Q: What surface does this antibody Fv cover on its target, a methyltransferase domain-containing protein from Actinomycetota?

The target is: MAETEGTRTFAVAGTTYDSFMGRYSVPLAALFADAAGVTTGRQAVDVGCGPGALTTVLVERLGADAVLACDPSPSFVQECSARLPGVAVREGRAEELPFADDVADLALAQLVLHFVSDAHRAAQEMARVVRPGGTVAACVWDFANGM

The starting Fv is: VH: QVQLQESGAELVRPGASVKLSCKASGYSFTRSTINWVKQRPGQGLEWIGNIVLIIDDTNYNQKFKDKATLTVDKSSNTAYIQLSSPTSEDSAVYYCTRFKSSNFYWGQGTTLTVSA VL: DIQLTQSPALMSASPGEKVTMTCSASSSVRYIYWYQQKPRSSPKPWIYLTSKLASGVPARFSGSGSGTSYSLTISSMEAEDAATYYCQQYFLDILTFGGGTKLELK

Structure prediction before any mutation:
């Protein structure tokens, strides 16, 4: 089933969104981190972090000072930041990440690319913030339905 | 294992600039966020500011913006707070603290006394 | 700019008494952290993410709340619980502390 982008819906209720998405995104986050090669000693950017489901998994594996996160929703940034004080969480769109070049080894986008207006630009930004030889990975809604 | 060790107690005269240190044992300090907190005798905790090293950002509580300067020497894993023009109001215990796992962990504190 | 107000500033409790202290936020926050501090010691982590106990904290402690109203509860006071308790919130790299509640043994 194709999922319609709901940018306005996505921004409407952070807590409601978190309650619904948390049921599925937390189990998925562990699998995604495994597939992306999240291992001790690496540094990661969580693109479109939401309330912090993947961010939490990254902190458990890497430590908070090895994790950066961003989301365009101020409500999600507030939730993720408050949940994970050691993580640098910033407001930002995937198409214009609020981080310097080569700041991390990994850039991960869990269930985000359906919501960006320019997925190619978002991929370019994820590559920009990742060091040469690093990994850019994404996970999408249709992936979860087509399994 | 990361430990936060702060410099020893200081006694200074009003107006004499003072610099307190917080040294981390371990190699992850270069990406850590280091917070500074003030506690006057018998009073509560006041956040002074921090350095968010992973993005090279420094944040100050507006109350301390003209009083405190925060720096880090990455090569020695040491964070510093410099207090300009100290007065008796600056007499306090100064803590450094950082988030690790699920909690903030604190240094032992440095007592600063500004004499008359 | 969020402000945290702790109530009461000072309280006493006898051994075995239930103790409840509050932390009120000037606007909605997501999570509250609690610290225990004894004289001449640095603050110790006590409760994180509103309701989760830090390592080594006795099960008689609990935390609860949401929005602008949070509390720390001791189900049965013990002498070792006499201390000052601070609430704290964290938002976008900024720490905010409450004024503290001093709990004395009666």
């Amino acid at each position: 089933m194709a999922e319609t982008e709901g940018t306005r819906t996505f921004a409407v209720a952070g807590t409601t969104y978190d309650s619904f998405m948390g049921r599925y995104s937390v189990p998925l986050a562990a699998l995604f981190a495994d597939a992306a090669g999240v291992t001790t000693g690496r540094q990661a950017v969580d693109v479109g972090c939401g309330p912090g489901a993947l961010t939490t998994v990254l902190v458990e594996r890497l430590g908070a000072d090895a994790v950066l996160a961003c989301d365009p929703s101020p409500s999600f940034v507030q939730e993720c930041s408050a949940r994970l004080p050691g993580v640098a969480v910033r407001e930002g769109r995937a198409e214009e990440l609020p981080f310097a070049d080569d700041v991390a080894d990994l850039a991960l986008a869990q269930l985000v690319l359906h919501f960006v207006s320019d997925a190619h630009r978002a991929a370019q930004e994820m590559a920009r913030v990742v060091r040469p030889g690093g990994t850019v990975a994404a996970c999408v809604w249709d992936f979860a339905n087509g399994m | 294992q990361v430990q936060l060790q702060e410099s020893g107690a200081e006694l200074v005269r009003p107006g004499a600039s003072v610099k307190l240190s917080c040294k981390a044992s371990g190699y992850s300090f270069t990406r850590s966020t280091i917070n500074w907190v003030k506690q006057r005798p018998g009073q509560g905790l006041e956040w002074i500011g921090n350095i968010v090293l992973i993005i090279d950002d420094t944040n100050y509580n507006q109350k301390f913006k003209d009083k405190a300067t925060l720096t880090v020497d990455k090569s020695s894993n040491t964070a510093y707070i410099q207090l300009s023009s100290p007065t008796s109001e600056d007499s306090a215990v100064y803590y450094c603290t950082r988030f690790k796992s699920s909690n903030f962990y604190w240094g032992q504190g440095t007592t600063l006394t500004v004499s008359a | 700019d969020i402000q945290l107000t702790q109530s009461p500033a000072l309280m006493s409790a006898s051994p075995g008494e239930k103790v409840t202290m509050t932390c009120s936020a000037s606007s909605s926050v997501r999570y509250i952290y609690w610290y225990q501090q004894k004289p001449r010691s640095s603050p110790k982590p006590w409760i994180y993410l509103t309701s989760k106990l830090a390592s080594g904290v006795p099960a008689r402690f609990s935390g609860s709340g949401s929005g602008t109203s949070y509390s720390l509860t001791i189900s049965s006071m013990e002498a070792e619980d006499a201390a000052t308790y601070y609430c704290q919130q964290y938002f976008l790299d900024i720490l905010t502390f409450g004024g503290g509640t001093k709990l004395e043994l009666k």

A: It covers a helix carrying Gln78 to Arg83, loops at Asp65 and Pro85, and strands bearing Leu68 and Arg90. Numbering runs sequentially along each chain. All structures and outcomes here are computed, with no experimental confirmation.

Q: Round one changes heavy-chain Ser28 to Ala, Ser32 to Thr and Val52 to Ala, and light-chain Asp93 to Glu. On the target, Ser28 has no steady partner, Ser32 hydrogen-bonds Asp65, Val52 grazes Ala88 and Arg90, and Asp93 salt-bridges Arg90. Is binding unaffected?

A: No, predicted binding drops sharply. No reliable pose emerges, and no single edit can be blamed. The start remains the parent, our best design so far.

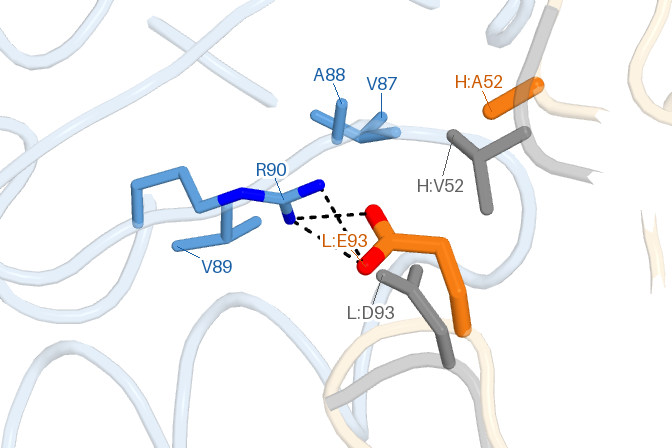
Light-chain Asp93 to Glu and heavy-chain Val52 to Ala, old side chains gray and new orange, with target Ala88 and Arg90 in blue. In every panel, a dashed line is a polar contact in that particular model; the text follows the consensus of the predictions, so the two can differ.

Q: True or false: light-chain Asp93 to Gln, removing the charge paired with target Arg90, changes little.

A: True, as modelled, so the parent stays. Gln hydrogen-bonds the backbone of target Gly86, perhaps offsetting the lost salt bridge.

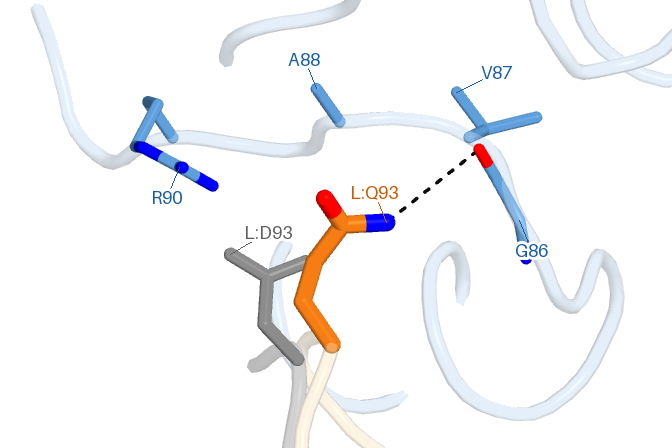
Light-chain Asp93 to Gln, with target Gly86 and Arg90.

Q: Next come heavy-chain Ser32 to Tyr and light-chain Tyr31 to Arg, Phe91 to Tyr and Leu92 to Asp. Ser32 bonds to target Asp65. Along the target helix, Tyr31 contacts Glu79, Ala82 and Arg83, Phe91 meets Gln78, and Leu92's backbone bonds to Ser81. Do they help or hurt?

A: They hurt badly in the prediction and are dropped. Without a dependable pose, the cause stays open.

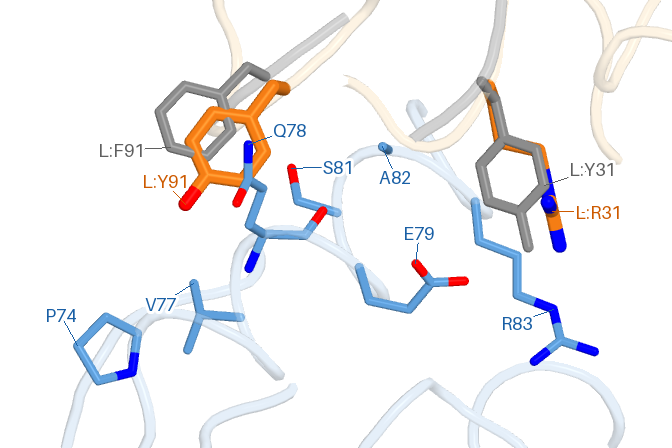
Light-chain Tyr31 to Arg and Phe91 to Tyr, overlaid on the parent's pose, with target Gln78, Glu79 and Arg83.

Q: Heavy-chain Ile54 rests against target Leu68. What consequence does Ile54 to Arg have?

A: Predicted binding strengthens, making this the parent. Arg keeps the Leu68 contact, reaches target Asp65 and hydrogen-bonds the target backbone at Ala64 and Gly86. Its long stem and hydrogen-donating tip apparently outweigh two lost heavy-chain links, from Arg31 to target Gln43 and Arg98 to target Asp65.

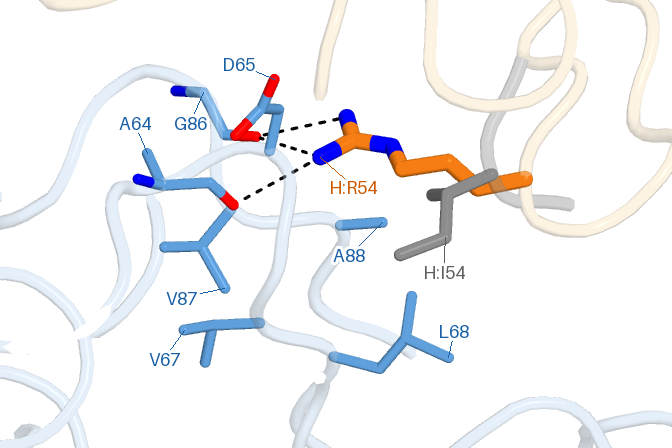
Heavy-chain Ile54 to Arg, with target Ala64, Asp65, Leu68 and Gly86.

Q: Now take heavy-chain Arg54 to Ile and Phe99 to Met, with light-chain Arg30 to Val and Phe91 to Trp. On the target, Arg54 holds those backbone bonds, Phe99 covers Pro85 and Gly86, Arg30 meets Ala82 and Arg83, and Phe91 meets Gln78 and Ala82. Would binding stay the same?

A: No, it is predicted to fall, so the parent stands. Met keeps Phe's contacts, Val touches target Glu79, and Trp retains only Gln78. Losing Arg54's backbone bonds plausibly contributes, given the previous round.

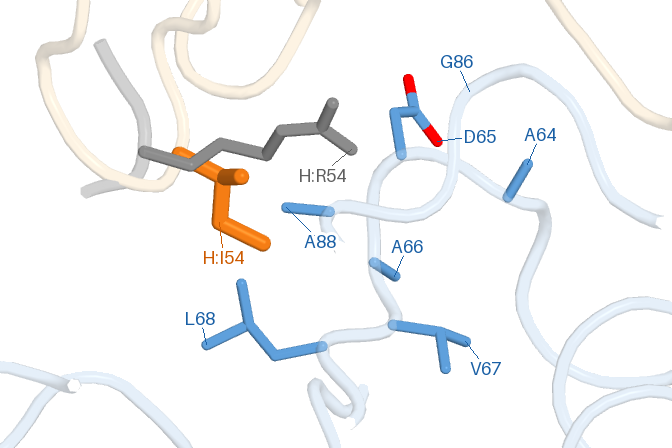
Heavy-chain Arg54 to Ile, with target Ala64, Ala66 and Leu68.

Q: True or false: light-chain Phe91 to Leu, beside target Gln78 and Ala82, makes little difference.

A: False; modelled binding improves, and Leu is kept. It holds both contacts and adds target Ser81, suggesting that a smaller, branched side chain fits this helix better than a flat ring.

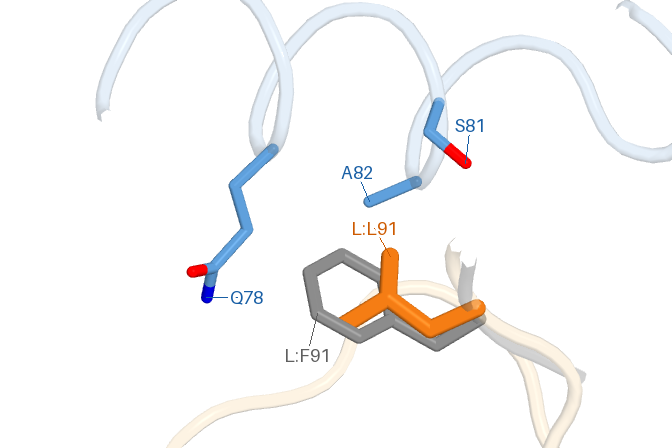
Light-chain Phe91 to Leu, with target Gln78, Ser81 and Ala82.

Q: Heavy-chain Asp57 salt-bridges target Arg90. Does Asp57 to Glu help or hurt?

A: It hurts predicted binding greatly and is set aside. The bridge survives, but light-chain Arg30 loses target Arg83 and light-chain Tyr31 loses target Pro85. The longer acid may nudge this parent out of position.

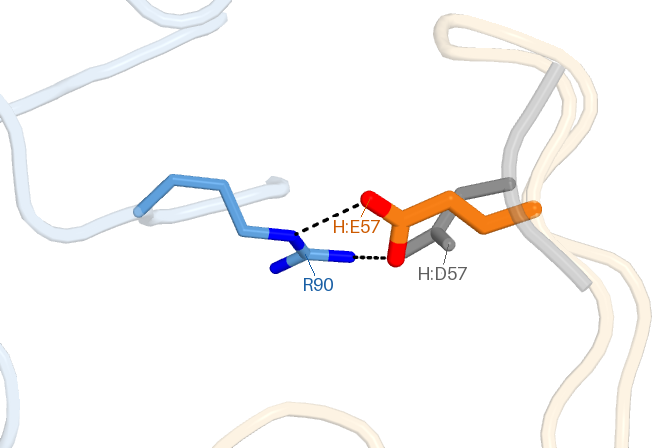
Heavy-chain Asp57 to Glu, with target Arg90.

Q: What follows from heavy-chain Ser101 to Asn, where Ser has no lasting target contact?

A: Computed binding is about the same, and the parent stays. Asn finds no partner either, which probably explains it.

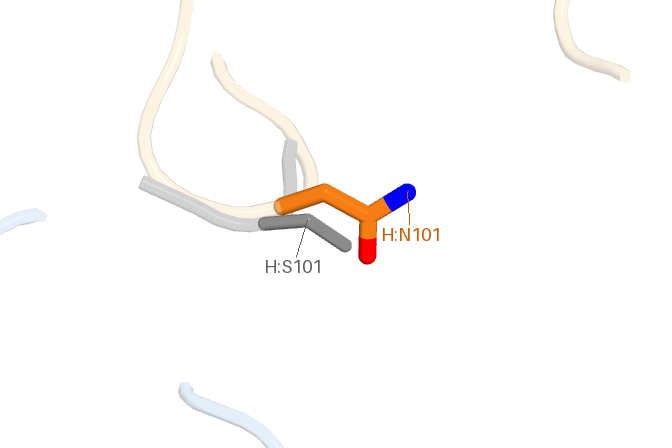
Heavy-chain Ser101 to Asn, with no target residue near enough to draw.

Q: This round combines heavy-chain Arg31 to Ser, Phe99 to Asp and Lys100 to Met with light-chain Tyr31 to Lys. Arg31 touches target Gln43 and Asp65, and Lys100 brushes Asp65. Both rings lie against target Pro85, with Phe99 also on Gly86. Is binding unaffected?

A: No, it is expected to drop steeply, and the edits are discarded. No trustworthy pose remains. Charges replacing the rings around nonpolar Pro85 could be responsible, though no edit is isolated.

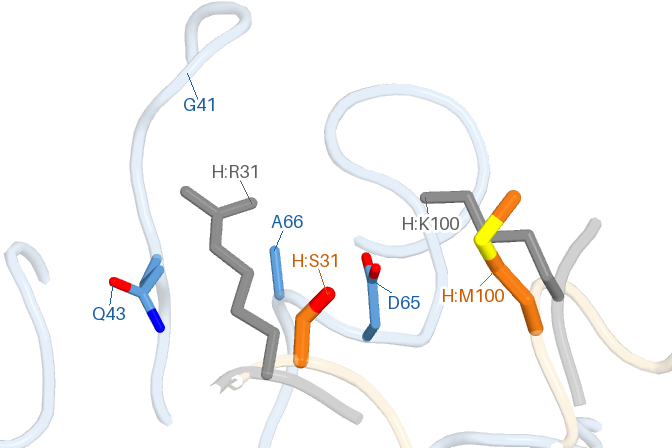
Heavy-chain Arg31 to Ser and Lys100 to Met, overlaid on the parent's pose, with target Gln43 and Asp65.

Q: Consider heavy-chain Thr30 to Ser, Asp57 to Glu and Lys100 to His, plus light-chain Tyr90 to Leu. Thr30 lacks a steady contact, while the others respectively bridge to target Arg90, skim Asp65 and lean on Pro85. True or false: little changes.

A: False; predicted binding improves, and all four carry forward. Each position keeps its contacts, while heavy-chain Tyr27 gains target Asp65. That doesn't reveal which edit helps. Glu57 alone was harmful, so its effect seems to depend on the accompanying edits.

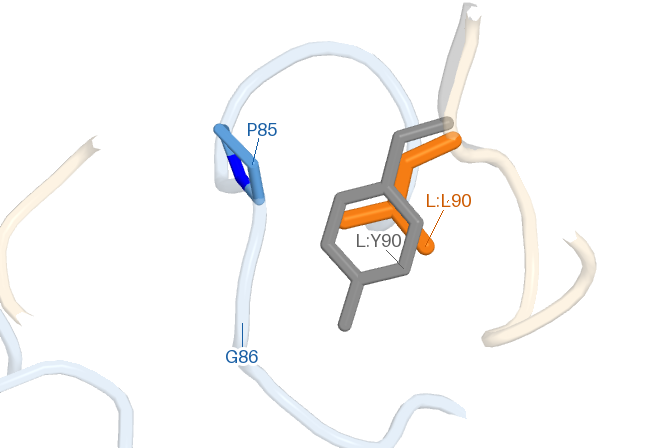
Light-chain Tyr90 to Leu, with target Pro85 and Gly86.

Q: Light-chain Arg30 lies against target Ala82 and Arg83. Does Arg30 to Tyr help or hurt?

A: Neither, by prediction, so Arg stays. Tyr keeps those contacts and hydrogen-bonds target Glu79 and Arg83. The contacts don't explain why no benefit follows.

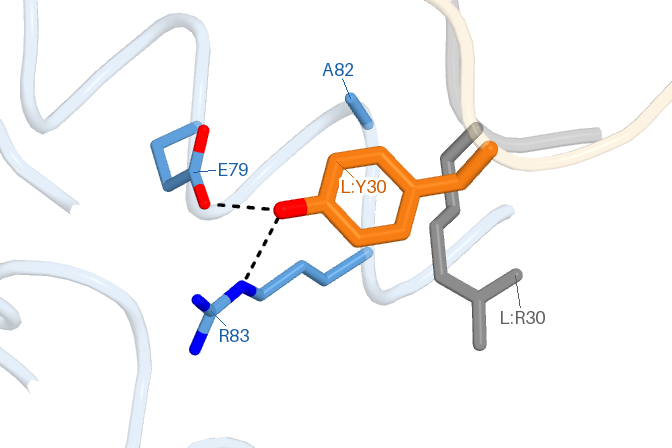
Light-chain Arg30 to Tyr, with target Glu79, Ala82 and Arg83.

Q: What does heavy-chain Phe99 to Ile do, where the ring covers target Pro85 and Gly86?

A: Modelled binding becomes much weaker, so Phe remains. Ile reaches only Pro85, and light-chain Tyr31 loses that proline. A broad ring probably seats this loop better than a shorter, branched side chain.

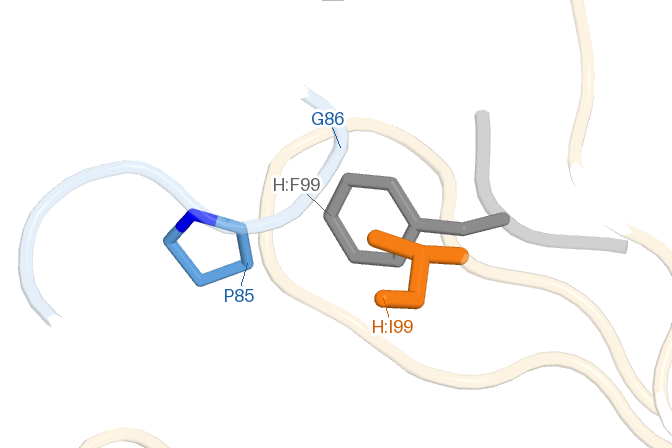
Heavy-chain Phe99 to Ile, with target Pro85 and Gly86.

Q: Would light-chain Tyr31 to Asp, replacing another ring on target Pro85, leave binding unaffected?

A: No, predicted binding falls a long way, and Tyr is retained. Asp makes no stable contact and the Fv docks differently, suggesting that the ring helps set the orientation.

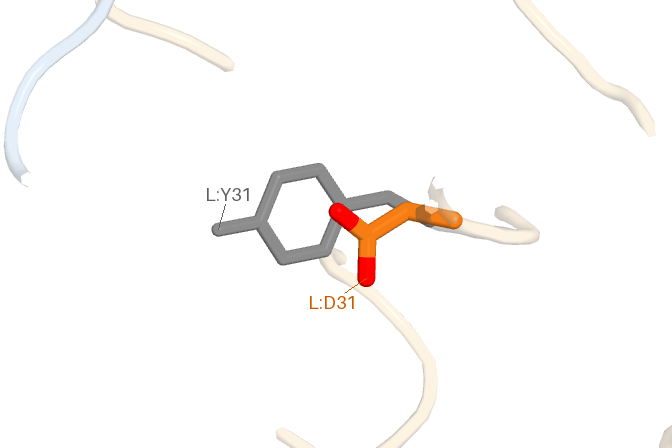
Light-chain Tyr31 to Asp, with the parent overlaid on the new pose and no target residue near enough to draw.

Q: Take heavy-chain Ile55 to Leu and Phe99 to Tyr, with light-chain Tyr33 to Arg and Leu91 to Phe. Ile55 touches the target's Leu68, Arg90 and Phe99. Heavy-chain Phe99 covers target Pro85 and Gly86, Tyr33 grazes that proline, and Leu91 meets target Gln78, Ser81 and Ala82. True or false: binding hardly moves.

A: False; computed binding deteriorates severely, and the parent holds. Leu55 adds target Ala88, Tyr99 and Arg33 keep their predecessors' contacts, and Phe91 loses Ser81 and Ala82. Undoing the favorable Leu91 edit likely contributes, but the others may too.

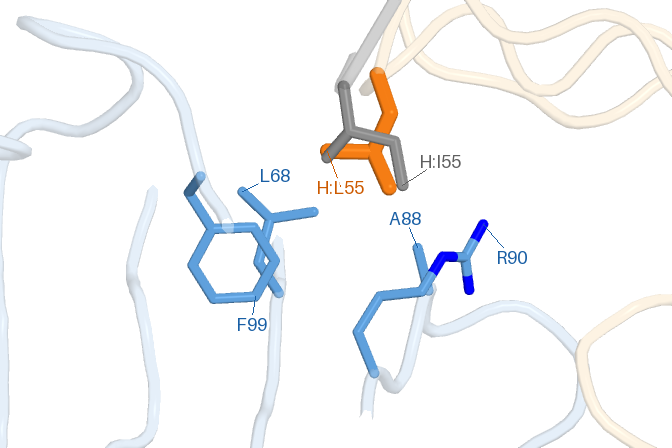
Heavy-chain Ile55 to Leu, with target Leu68, Ala88, Arg90 and Phe99.

Q: Which design is best overall?

A: The current parent, predicted to bind far better than the start, with a confidently modelled interface. It carries heavy-chain Ser30, Arg54, Glu57 and His100, and light-chain Leu90 and Leu91.

Its sequence is: VH: QVQLQESGAELVRPGASVKLSCKASGYSFSRSTINWVKQRPGQGLEWIGNIVLRIDETNYNQKFKDKATLTVDKSSNTAYIQLSSPTSEDSAVYYCTRFHSSNFYWGQGTTLTVSA VL: DIQLTQSPALMSASPGEKVTMTCSASSSVRYIYWYQQKPRSSPKPWIYLTSKLASGVPARFSGSGSGTSYSLTISSMEAEDAATYYCQQLLLDILTFGGGTKLELK

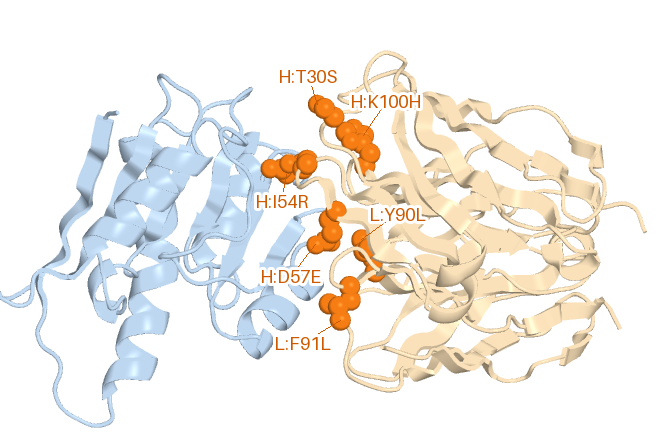
The final complex, target pale blue and binder pale orange, with side chains that differ from the start as orange spheres.

Q: What does this target want from a binder?

A: The predictions favor Arg at heavy-chain 54, bonding to the backbone around target Asp65, and compact Leu at light-chain 91 against the helix. They favor rings around target Pro85, namely heavy-chain Phe99 and light-chain Tyr31. Nonpolar heavy-chain Ile55 covers target Leu68, and acids at heavy-chain 57 and light-chain 93 pair with target Arg90, although Gln does about as well at 93.

They disfavor replacing heavy-chain Phe99 with Ile or light-chain Tyr31 with Asp, and lengthening heavy-chain Asp57 on its own.